# Substitutions in a minibinder against a Bacteroidota antitoxin-like protein

The target is an antitoxin Xre/MbcA/ParS-like toxin-binding domain-containing protein from Bacteroidota.

Target sequence: MVSQAVQLKKIKNIPNIRNYADIFFYIRNHTIDWSYLNYLKELTTFSDEVISDWLNISVKTLRAYRKPETTFKDNLKEHIVLILSLYEHGTSVFEHKENFDQWLNTKNVFFDGNEPKNYLDTIMGIKFIDDRLTAIEYGDNV

Starting minibinder sequence: SEELEKLLKELEELLARLEKNFPRDKKNGKKAIEKAIKDGDDEKTDMLSKETEILIKMYKDRIAGAKRRIKEVREAL

Predicted complex (target, then binder):
Amino acid sequence: MVSQAVQLKKIKNIPNIRNYADIFFYIRNHTIDWSYLNYLKELTTFSDEVISDWLNISVKTLRAYRKPETTFKDNLKEHIVLILSLYEHGTSVFEHKENFDQWLNTKNVFFDGNEPKNYLDTIMGIKFIDDRLTAIEYGDNV
Amino acid sequence: SEELEKLLKELEELLARLEKNFPRDKKNGKKAIEKAIKDGDDEKTDMLSKETEILIKMYKDRIAGAKRRIKEVREAL
């Protein structure tokens, strides 16, 4: 049995969101299961209520999906992988996942005075956050 | 190795970019806050102050991290 720590290291090879074809092939070539949800839980300081809102499922469903034998619909697999890819980028930009979570939880002019965390519930919202991270990373924050 | 030398060059370019952009973005943040204060917009002032504080912390952490990684790569060469 591969330990959870070793499992989490395997998951870290998620492609960049900007390489959407690579994301597509990643999902096809990997088993996107409950270990990916556990990894997301480890990456974020946000509650199950927030995560379930992102994934458009109930908290009860989110907790049921943490069982090893649960299979996911394709749209849920894609959503999970995109959020994980976003976290890899955001953690890289902010050095620490806690700093990225703080930014996600802070009202922002580029998000019309809203918190960026409110935009993870759609693929286009995730892409918009990723575009903002790139702008911050390369100094295009004008 | 060639891989380490490539990584070192990338880290040095990142550090140079961070050190160039930090004072510019800090100044722009302060200017935006001053404008919001002058406009009497307390909500925007608070939002911009928090955004600027987060940005400053991000730059400080990234610069420190880049310097640490550069030192580690140089020692490995």

All structures and binding effects here are computed, not measured.

## Asn21→Gly, Glu51→Asp, Lys57→Arg and Arg62→Ile

With Asn21→Gly, Glu51→Asp, Lys57→Arg and Arg62→Ile in the binder, predicted binding is reduced, so the starting design remains the running best. Originally, Glu51 and Arg62 hydrogen-bond to the target backbone at Val109 and Val93 respectively, while Asn21 and Lys57 only graze the target. The mutant cannot be placed reliably. Isoleucine cannot supply arginine's side-chain hydrogen bond, and glycine may loosen the first helix, but neither effect is isolated.

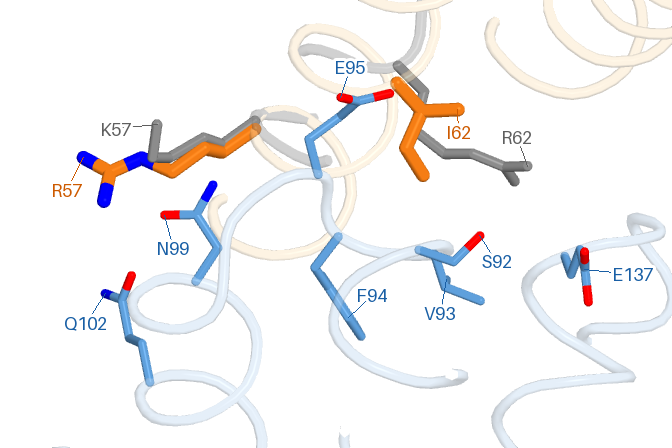
Arg62→Ile and Lys57→Arg overlaid on the earlier pose near target Val93, Glu95 and Asn99, with old side chains gray, new ones orange and target residues blue. Throughout, dashed lines are the polar contacts of just the one model drawn; the discussion ignores those that don't recur across predictions.

## Asp61→Glu and Arg69→Ile

The mutant carrying Asp61→Glu and Arg69→Ile underperforms in silico. In the running best, Asp61 lies against target Glu95 and hydrogen-bonds to target Asn99, while Arg69 forms a salt bridge with that same glutamate. The new contacts are uncertain, but isoleucine has no charge to pair, and a longer acid at position 61 may fit the hydrogen bond poorly.

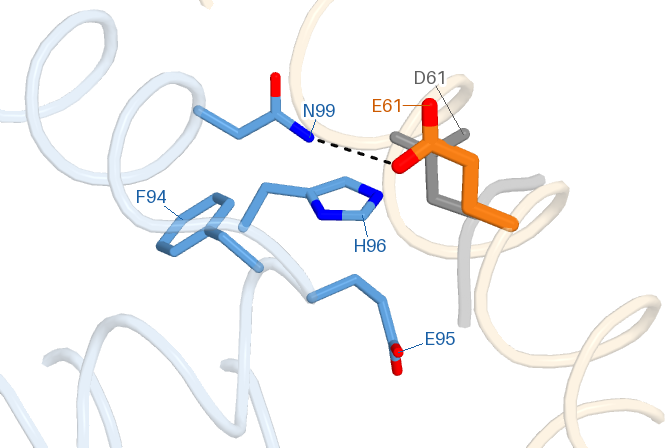
Asp61→Glu beside target Glu95, His96 and Asn99.

## Arg17→Tyr, Asn21→Leu, Met47→His and Asp61→Asn

Combining Arg17→Tyr, Asn21→Leu, Met47→His and Asp61→Asn is computed to be unfavorable. Before the change, Arg17 rests on target Tyr138, and Met47 lies along a target loop at Lys107, Asn108, Val109 and Gly113. A rigid, polar histidine may follow that loop less well than flexible methionine, although no dependable model of the complex emerges to confirm this.

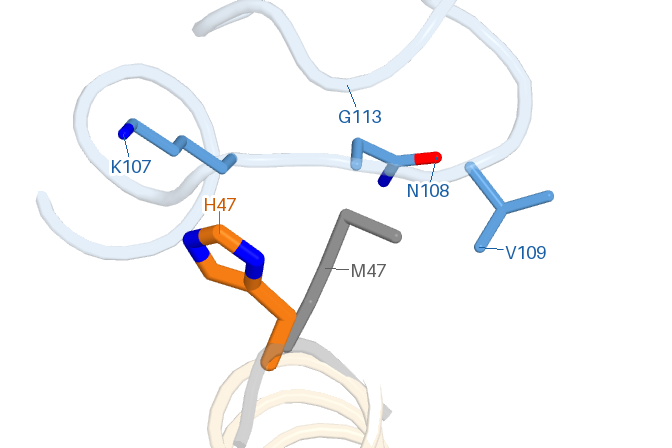
Met47→His superimposed on the earlier pose, with target Lys107, Asn108, Val109 and Gly113.

## Leu14→Ile and Glu19→Gln

Leu14→Ile and Glu19→Gln together increase predicted affinity, and both enter the running best. These positions in the first helix have no lasting contact with the target before or after. One substitution reshapes a hydrophobic side chain and the other removes a negative charge, but the contacts do not explain the gain.

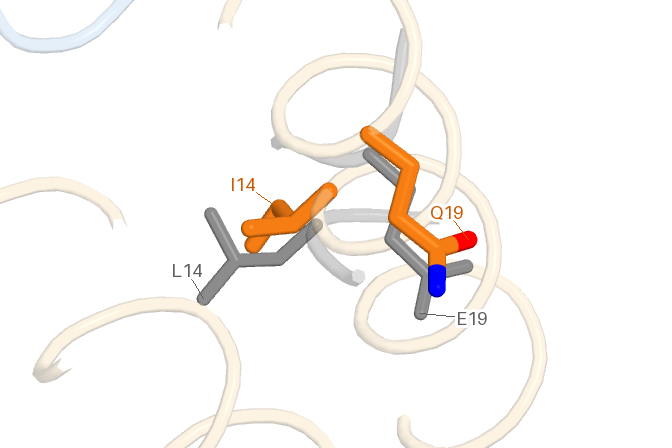
Leu14→Ile and Glu19→Gln, with no target residue near enough to show.

## Asn28→Glu and Glu51→Asp

With Asn28→Glu and Glu51→Asp, the design is expected to be a much weaker binder. Asn28 has no regular target partner, whereas Glu51 touches target Asn108 and reaches the backbone of target Val109. Aspartate is one methylene shorter and may lose that reach in this particular design. The mutant's position on the target is unresolved, however, and neither substitution can take the blame alone.

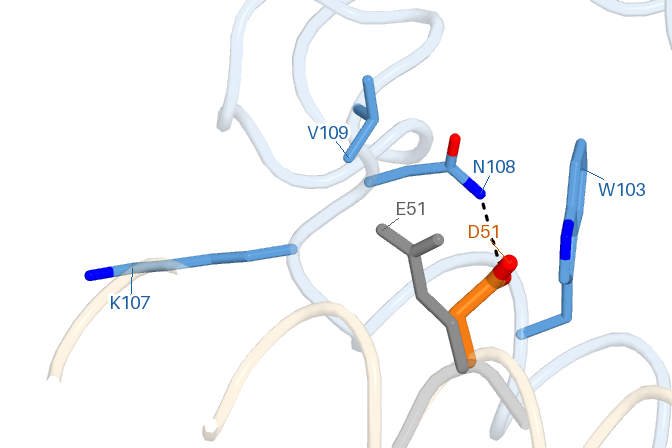
Glu51→Asp near target Trp103, Asn108 and Val109.

## Asp25→Tyr, Leu48→Ile, Glu51→His and Arg69→Glu

After Asp25→Tyr, Leu48→Ile, Glu51→His and Arg69→Glu, predicted binding is essentially unchanged, and none is kept. Ile48 preserves the contact with target Val109, and Tyr25 brushes target Val142. His51 gives up the backbone hydrogen bond for bonds to target Trp103 and Asn108, while binder Leu55 gains target Phe94. Against this, target Glu95 loses both its salt bridge and its contact with binder Asp61. The gains and losses may roughly cancel.

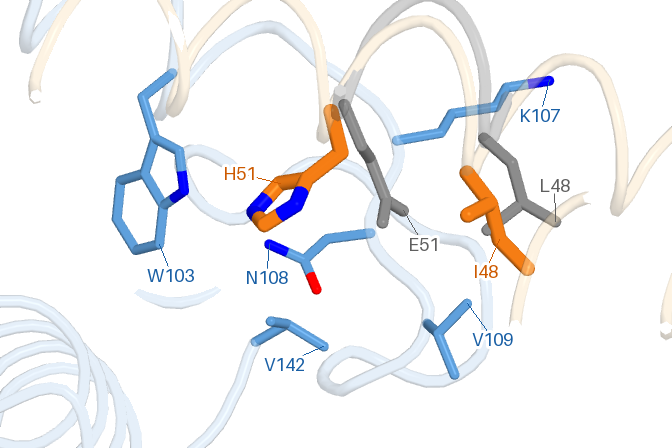
Glu51→His and Leu48→Ile with target Trp103, Asn108 and Val109.

## Arg17→Met, Arg24→Gln, Asp61→Gln and Arg69→Trp

On introducing Arg17→Met, Arg24→Gln, Asp61→Gln and Arg69→Trp, predicted affinity decreases sharply. In the running best, the three arginines engage target Tyr138, the backbone of target Gly139 and target Glu95 respectively, and Asp61 bonds to target Asn99. No trustworthy arrangement is found for the mutant. Disturbing contacts on both helices while removing three positive charges plausibly costs too much at a site bearing glutamates.

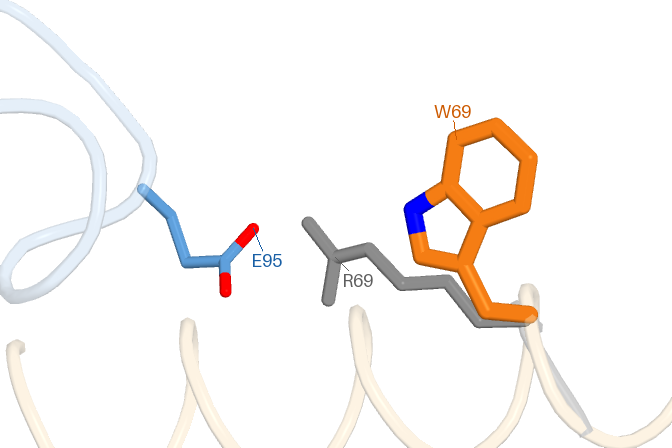
Arg69→Trp laid over the earlier pose beside target Glu95.

## Arg17→His, Ile54→Asn, Met58→Phe and Arg62→Tyr

The mutant with Arg17→His, Ile54→Asn, Met58→Phe and Arg62→Tyr underperforms badly in silico. These changes reach the middle of the interface, where Ile54 sits against target Gln102, Trp103 and Thr106, and Met58 against target Phe94 and Ile136. Arg62 here bonds to the backbone of target Glu137. The new geometry is unknown, but asparagine would put a polar amide against an aromatic ring, and the added rings may crowd their neighbors.

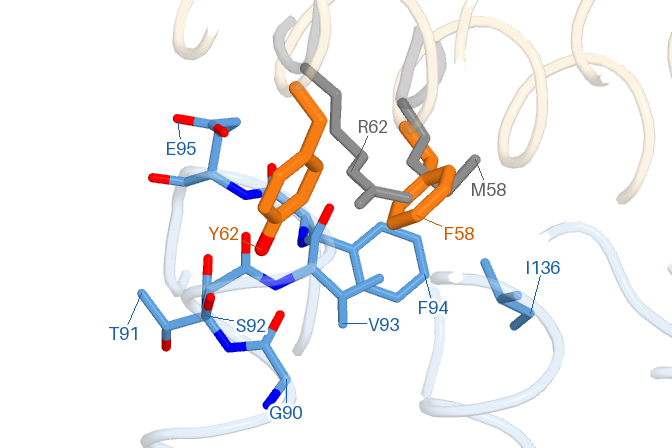
Met58→Phe and Arg62→Tyr on the earlier pose, near target Val93, Phe94 and Ile136.

## Ile54→Met and Arg69→Lys

Ile54→Met with Arg69→Lys is computed to be strongly unfavorable, and the bound arrangement becomes uncertain. Hydrophobicity and charge are both conserved, which points toward shape. Methionine may not reproduce the compact, branched fit of isoleucine against target Trp103, or lysine may pair less well with target Glu95.

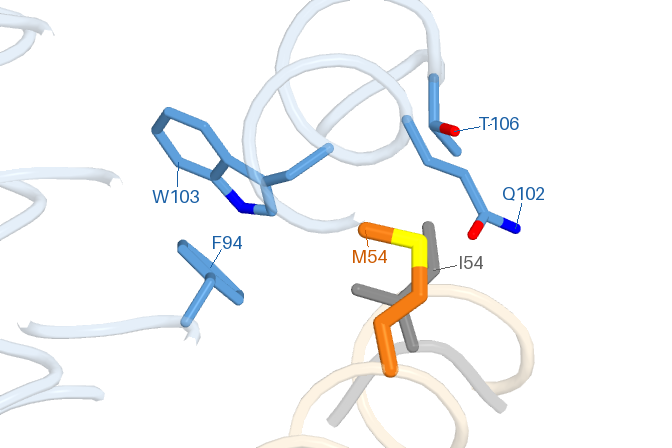
Ile54→Met among target Phe94, Gln102, Trp103 and Thr106.

## Arg17→Val and Met47→Trp

With Arg17→Val and Met47→Trp, predicted binding is greatly reduced. Valine is probably too short to keep the contact with target Tyr138, and tryptophan may be too bulky for methionine's place along target Lys107, Asn108 and Val109. Both ideas rest on the old contacts, since the mutant has no clear placement.

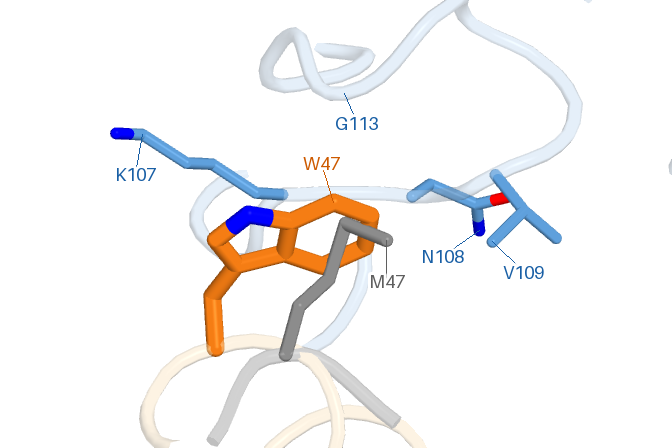
Met47→Trp beside target Lys107, Asn108, Val109 and Gly113.

## Leu48→Phe, Ile54→Tyr, Met58→Ala and Gly65→Ser

A design bearing Leu48→Phe, Ile54→Tyr, Met58→Ala and Gly65→Ser is expected to be a far weaker binder. Large rings replace the aliphatic side chains facing target Val109 and Trp103, while alanine removes most of the side chain covering target Phe94 and Ile136. Gly65 only skims target Glu95 to begin with. Crowding next to a cavity is a reasonable guess, though the complex cannot be modelled with confidence.

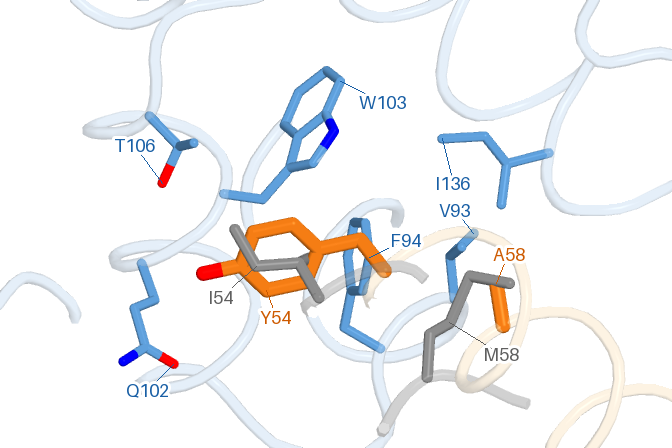
Ile54→Tyr and Met58→Ala with target Phe94, Trp103 and Ile136.

## Leu18→Ala and Phe22→Ala

The Leu18→Ala and Phe22→Ala mutant outperforms the running best in silico and replaces it. Neither position in the first helix holds on to the target, before or after. Elsewhere, binder Arg62 gains a hydrogen bond to the backbone of target Ser92. Trimming two large side chains may let the helices settle differently and so adjust the interface indirectly.

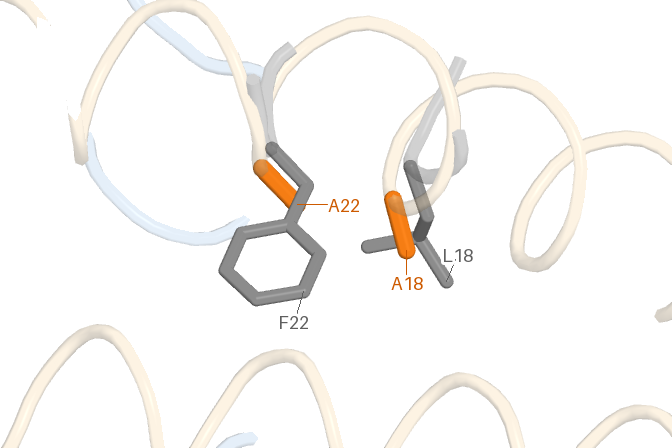
Leu18→Ala and Phe22→Ala, with no target residue in drawing range.

## Ile54→Leu and Asp61→Lys

Predicted affinity with Ile54→Leu and Asp61→Lys decreases steeply, and no reliable binding mode is found. Leucine moves the branch point of the side chain facing target Trp103, while lysine reverses the charge of the partner of target Asn99. Asparagine, methionine, tyrosine and leucine at position 54 all accompany large losses. This suggests a specific fit for isoleucine, although none is tested alone.

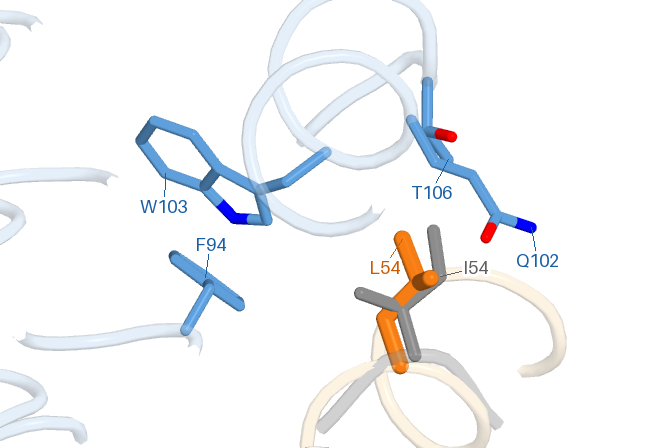
Ile54→Leu near target Gln102, Trp103 and Thr106.

## Glu51→Asp and Ile56→Thr

With Glu51→Asp and Ile56→Thr, predicted binding is improved, and both are carried forward. Asp51 hydrogen-bonds to target Asn108 instead of the Val109 backbone, and Thr56, like the isoleucine it replaces, makes no persistent target contact. Binder Lys50 now meets target Thr106, and binder Leu55 meets target Phe94 and Ile136, as if the second helix sits closer. Asp51 also appears in two earlier mutants that underperform, so its value seems to depend on the surrounding sequence.

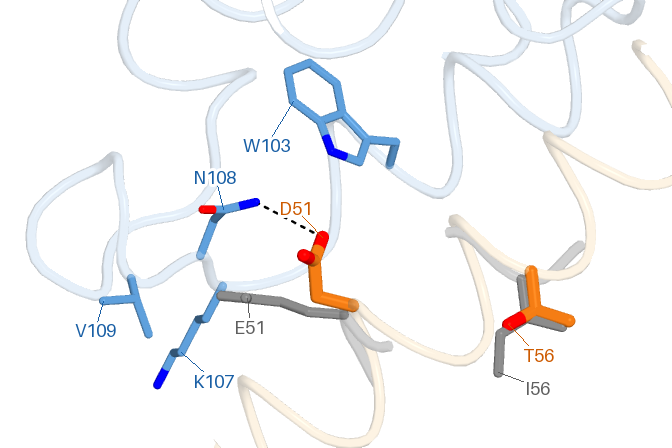
Glu51→Asp and Ile56→Thr, with target Trp103, Asn108 and Val109.

## Lys57→Leu and Asp61→Arg

Lys57→Leu plus Asp61→Arg is computed to be highly unfavorable. Leu57 loses lysine's contact with target Asn99. Arg61 still hydrogen-bonds to that asparagine but no longer lies against target Glu95, and binder Arg17 loses its bond to the backbone of target Glu137. Keeping one hydrogen bond apparently does not make up for the disturbance around it.

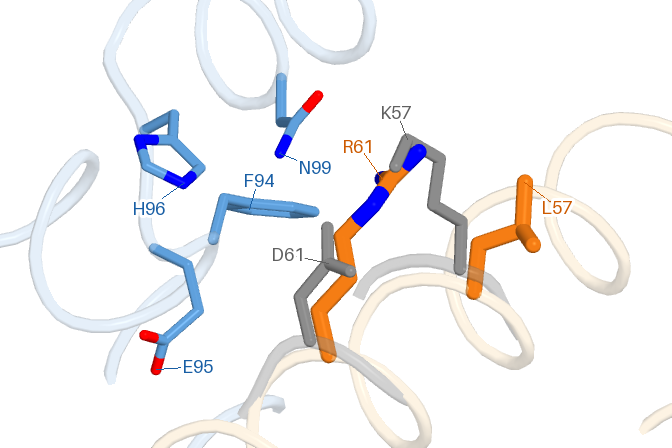
Asp61→Arg and Lys57→Leu beside target Glu95, His96 and Asn99.

## Arg17→Val, Arg62→Lys, Gly65→His and Arg69→His

With Arg17→Val, Arg62→Lys, Gly65→His and Arg69→His, the design underperforms in silico by a wide margin. Val17 loses target Glu137 and Tyr138, and His69 loses the salt bridge to target Glu95, which His65 merely grazes. Lys62 keeps the bond to target Ser92 but moves its salt bridge from target Glu137 to Glu95. Binder Ile54 gains target Phe94, yet this seems too little to offset the lost reach of the arginines.

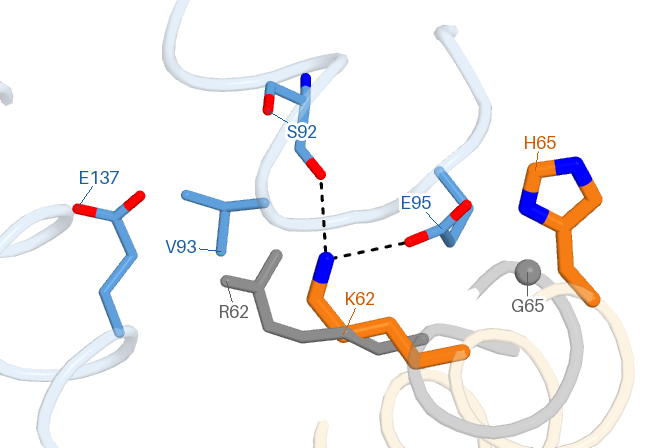
Arg62→Lys and Gly65→His with target Ser92, Val93, Glu95 and Glu137.

## Lys38→Ala and Glu75→Ala

Lys38→Ala and Glu75→Ala leave predicted binding about unchanged, and the running best stays as it is. Neither position engages the target in either form, and removing one charge of each sign preserves the net charge, which fits a neutral result.

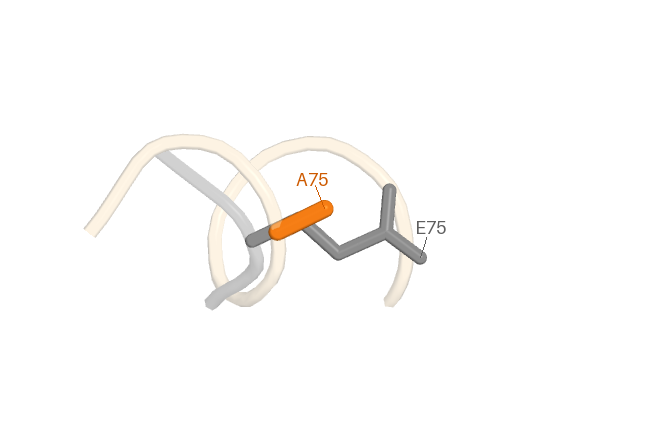
Glu75→Ala, with no target residue close enough to appear.

## Leu11→Asn, Asn28→Glu, Lys38→Ala and Ser49→Thr

The mutant with Leu11→Asn, Asn28→Glu, Lys38→Ala and Ser49→Thr is expected to be a stronger binder and becomes the running best. Of the new residues, only Glu28 reaches the target, lightly touching its Val142. Binder Met58 regains contact with target Ile136, so the benefit may be indirect. Glu28 and Asp51, strongly unfavorable as a pair in an earlier design, now coexist, another sign that context matters.

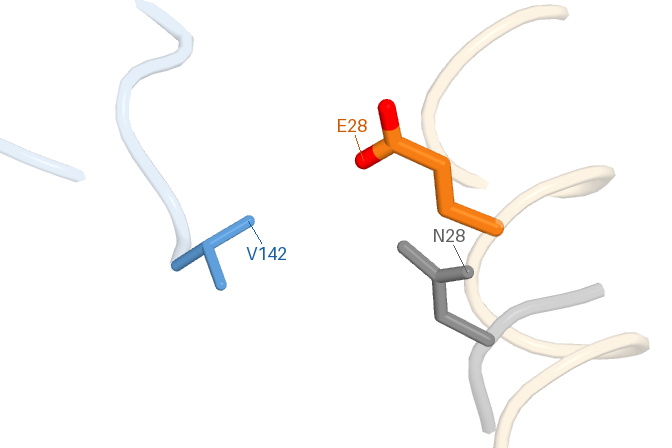
Asn28→Glu near target Val142.

## Leu7→Glu and Arg69→Glu

After Leu7→Glu and Arg69→Glu, predicted affinity decreases greatly. Glu69 loses the salt bridge to target Glu95 and may repel it. Binder Met47 also loses target Asn108, and binder Met58 loses target Ile136. Position 7 has no stable target contact, but a charge replacing leucine could disturb the binder's own packing. Because Arg69→Glu is tolerated in an earlier combination, the broken salt bridge may be only part of the cause.

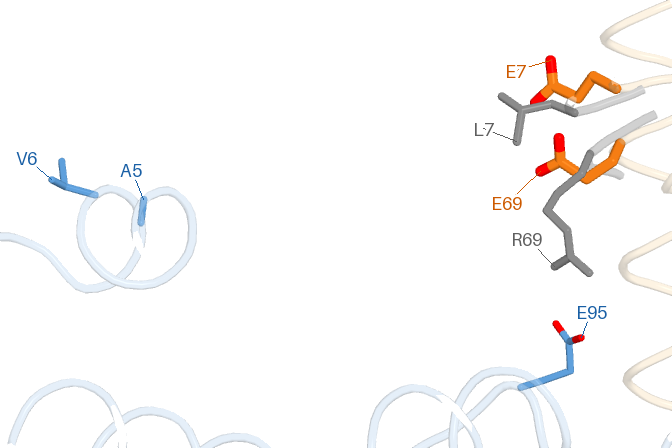
Arg69→Glu and Leu7→Glu, with target Ala5, Val6 and Glu95.

## The final design and what the target wants

The overall best design carries Leu11→Asn, Leu14→Ile, Leu18→Ala, Glu19→Gln, Phe22→Ala, Asn28→Glu, Lys38→Ala, Ser49→Thr, Glu51→Asp and Ile56→Thr. It is expected to be a far stronger binder than the starting design, and its interface is modelled with confidence.

Final sequence: SEELEKLLKENEEILARAQKNAPRDKKEGKKAIEKAIADGDDEKTDMLTKDTEILTKMYKDRIAGAKRRIKEVREAL

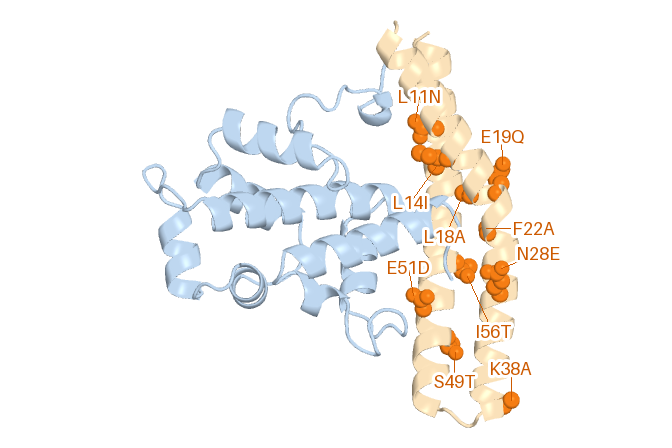
The whole final complex, with the target pale blue, the binder pale orange and side chains that differ from the start as orange spheres.

The predictions favor an aliphatic stripe along the binder's second helix. Branched Ile54 fits against target Gln102, Trp103 and Thr106, while Leu55 and Met58 cover target Phe94 and Ile136. Flexible Met47 and Leu48 lie on the target loop around Val109.

Around this stripe, they favor polar side chains of the appropriate length. Short acids at binder positions 51 and 61 hydrogen-bond to target Asn108 and Asn99, although the preference at 51 depends on context. Long arginines at 17, 24 and 62 reach the target backbone, at Glu137, at Gly139, and at Ser92 and Val93 respectively. Binder Arg69 pairs with target Glu95.

The predictions argue against rings at positions 47, 54 and 58, against even conservative replacements of Ile54 or Asp61, and against stripping away the interface arginines. These are inferences from grouped substitutions. The computed gains come mostly from mutants that preserve the main contact residues and alter positions outside the interface, which may help the helices present those residues to the target.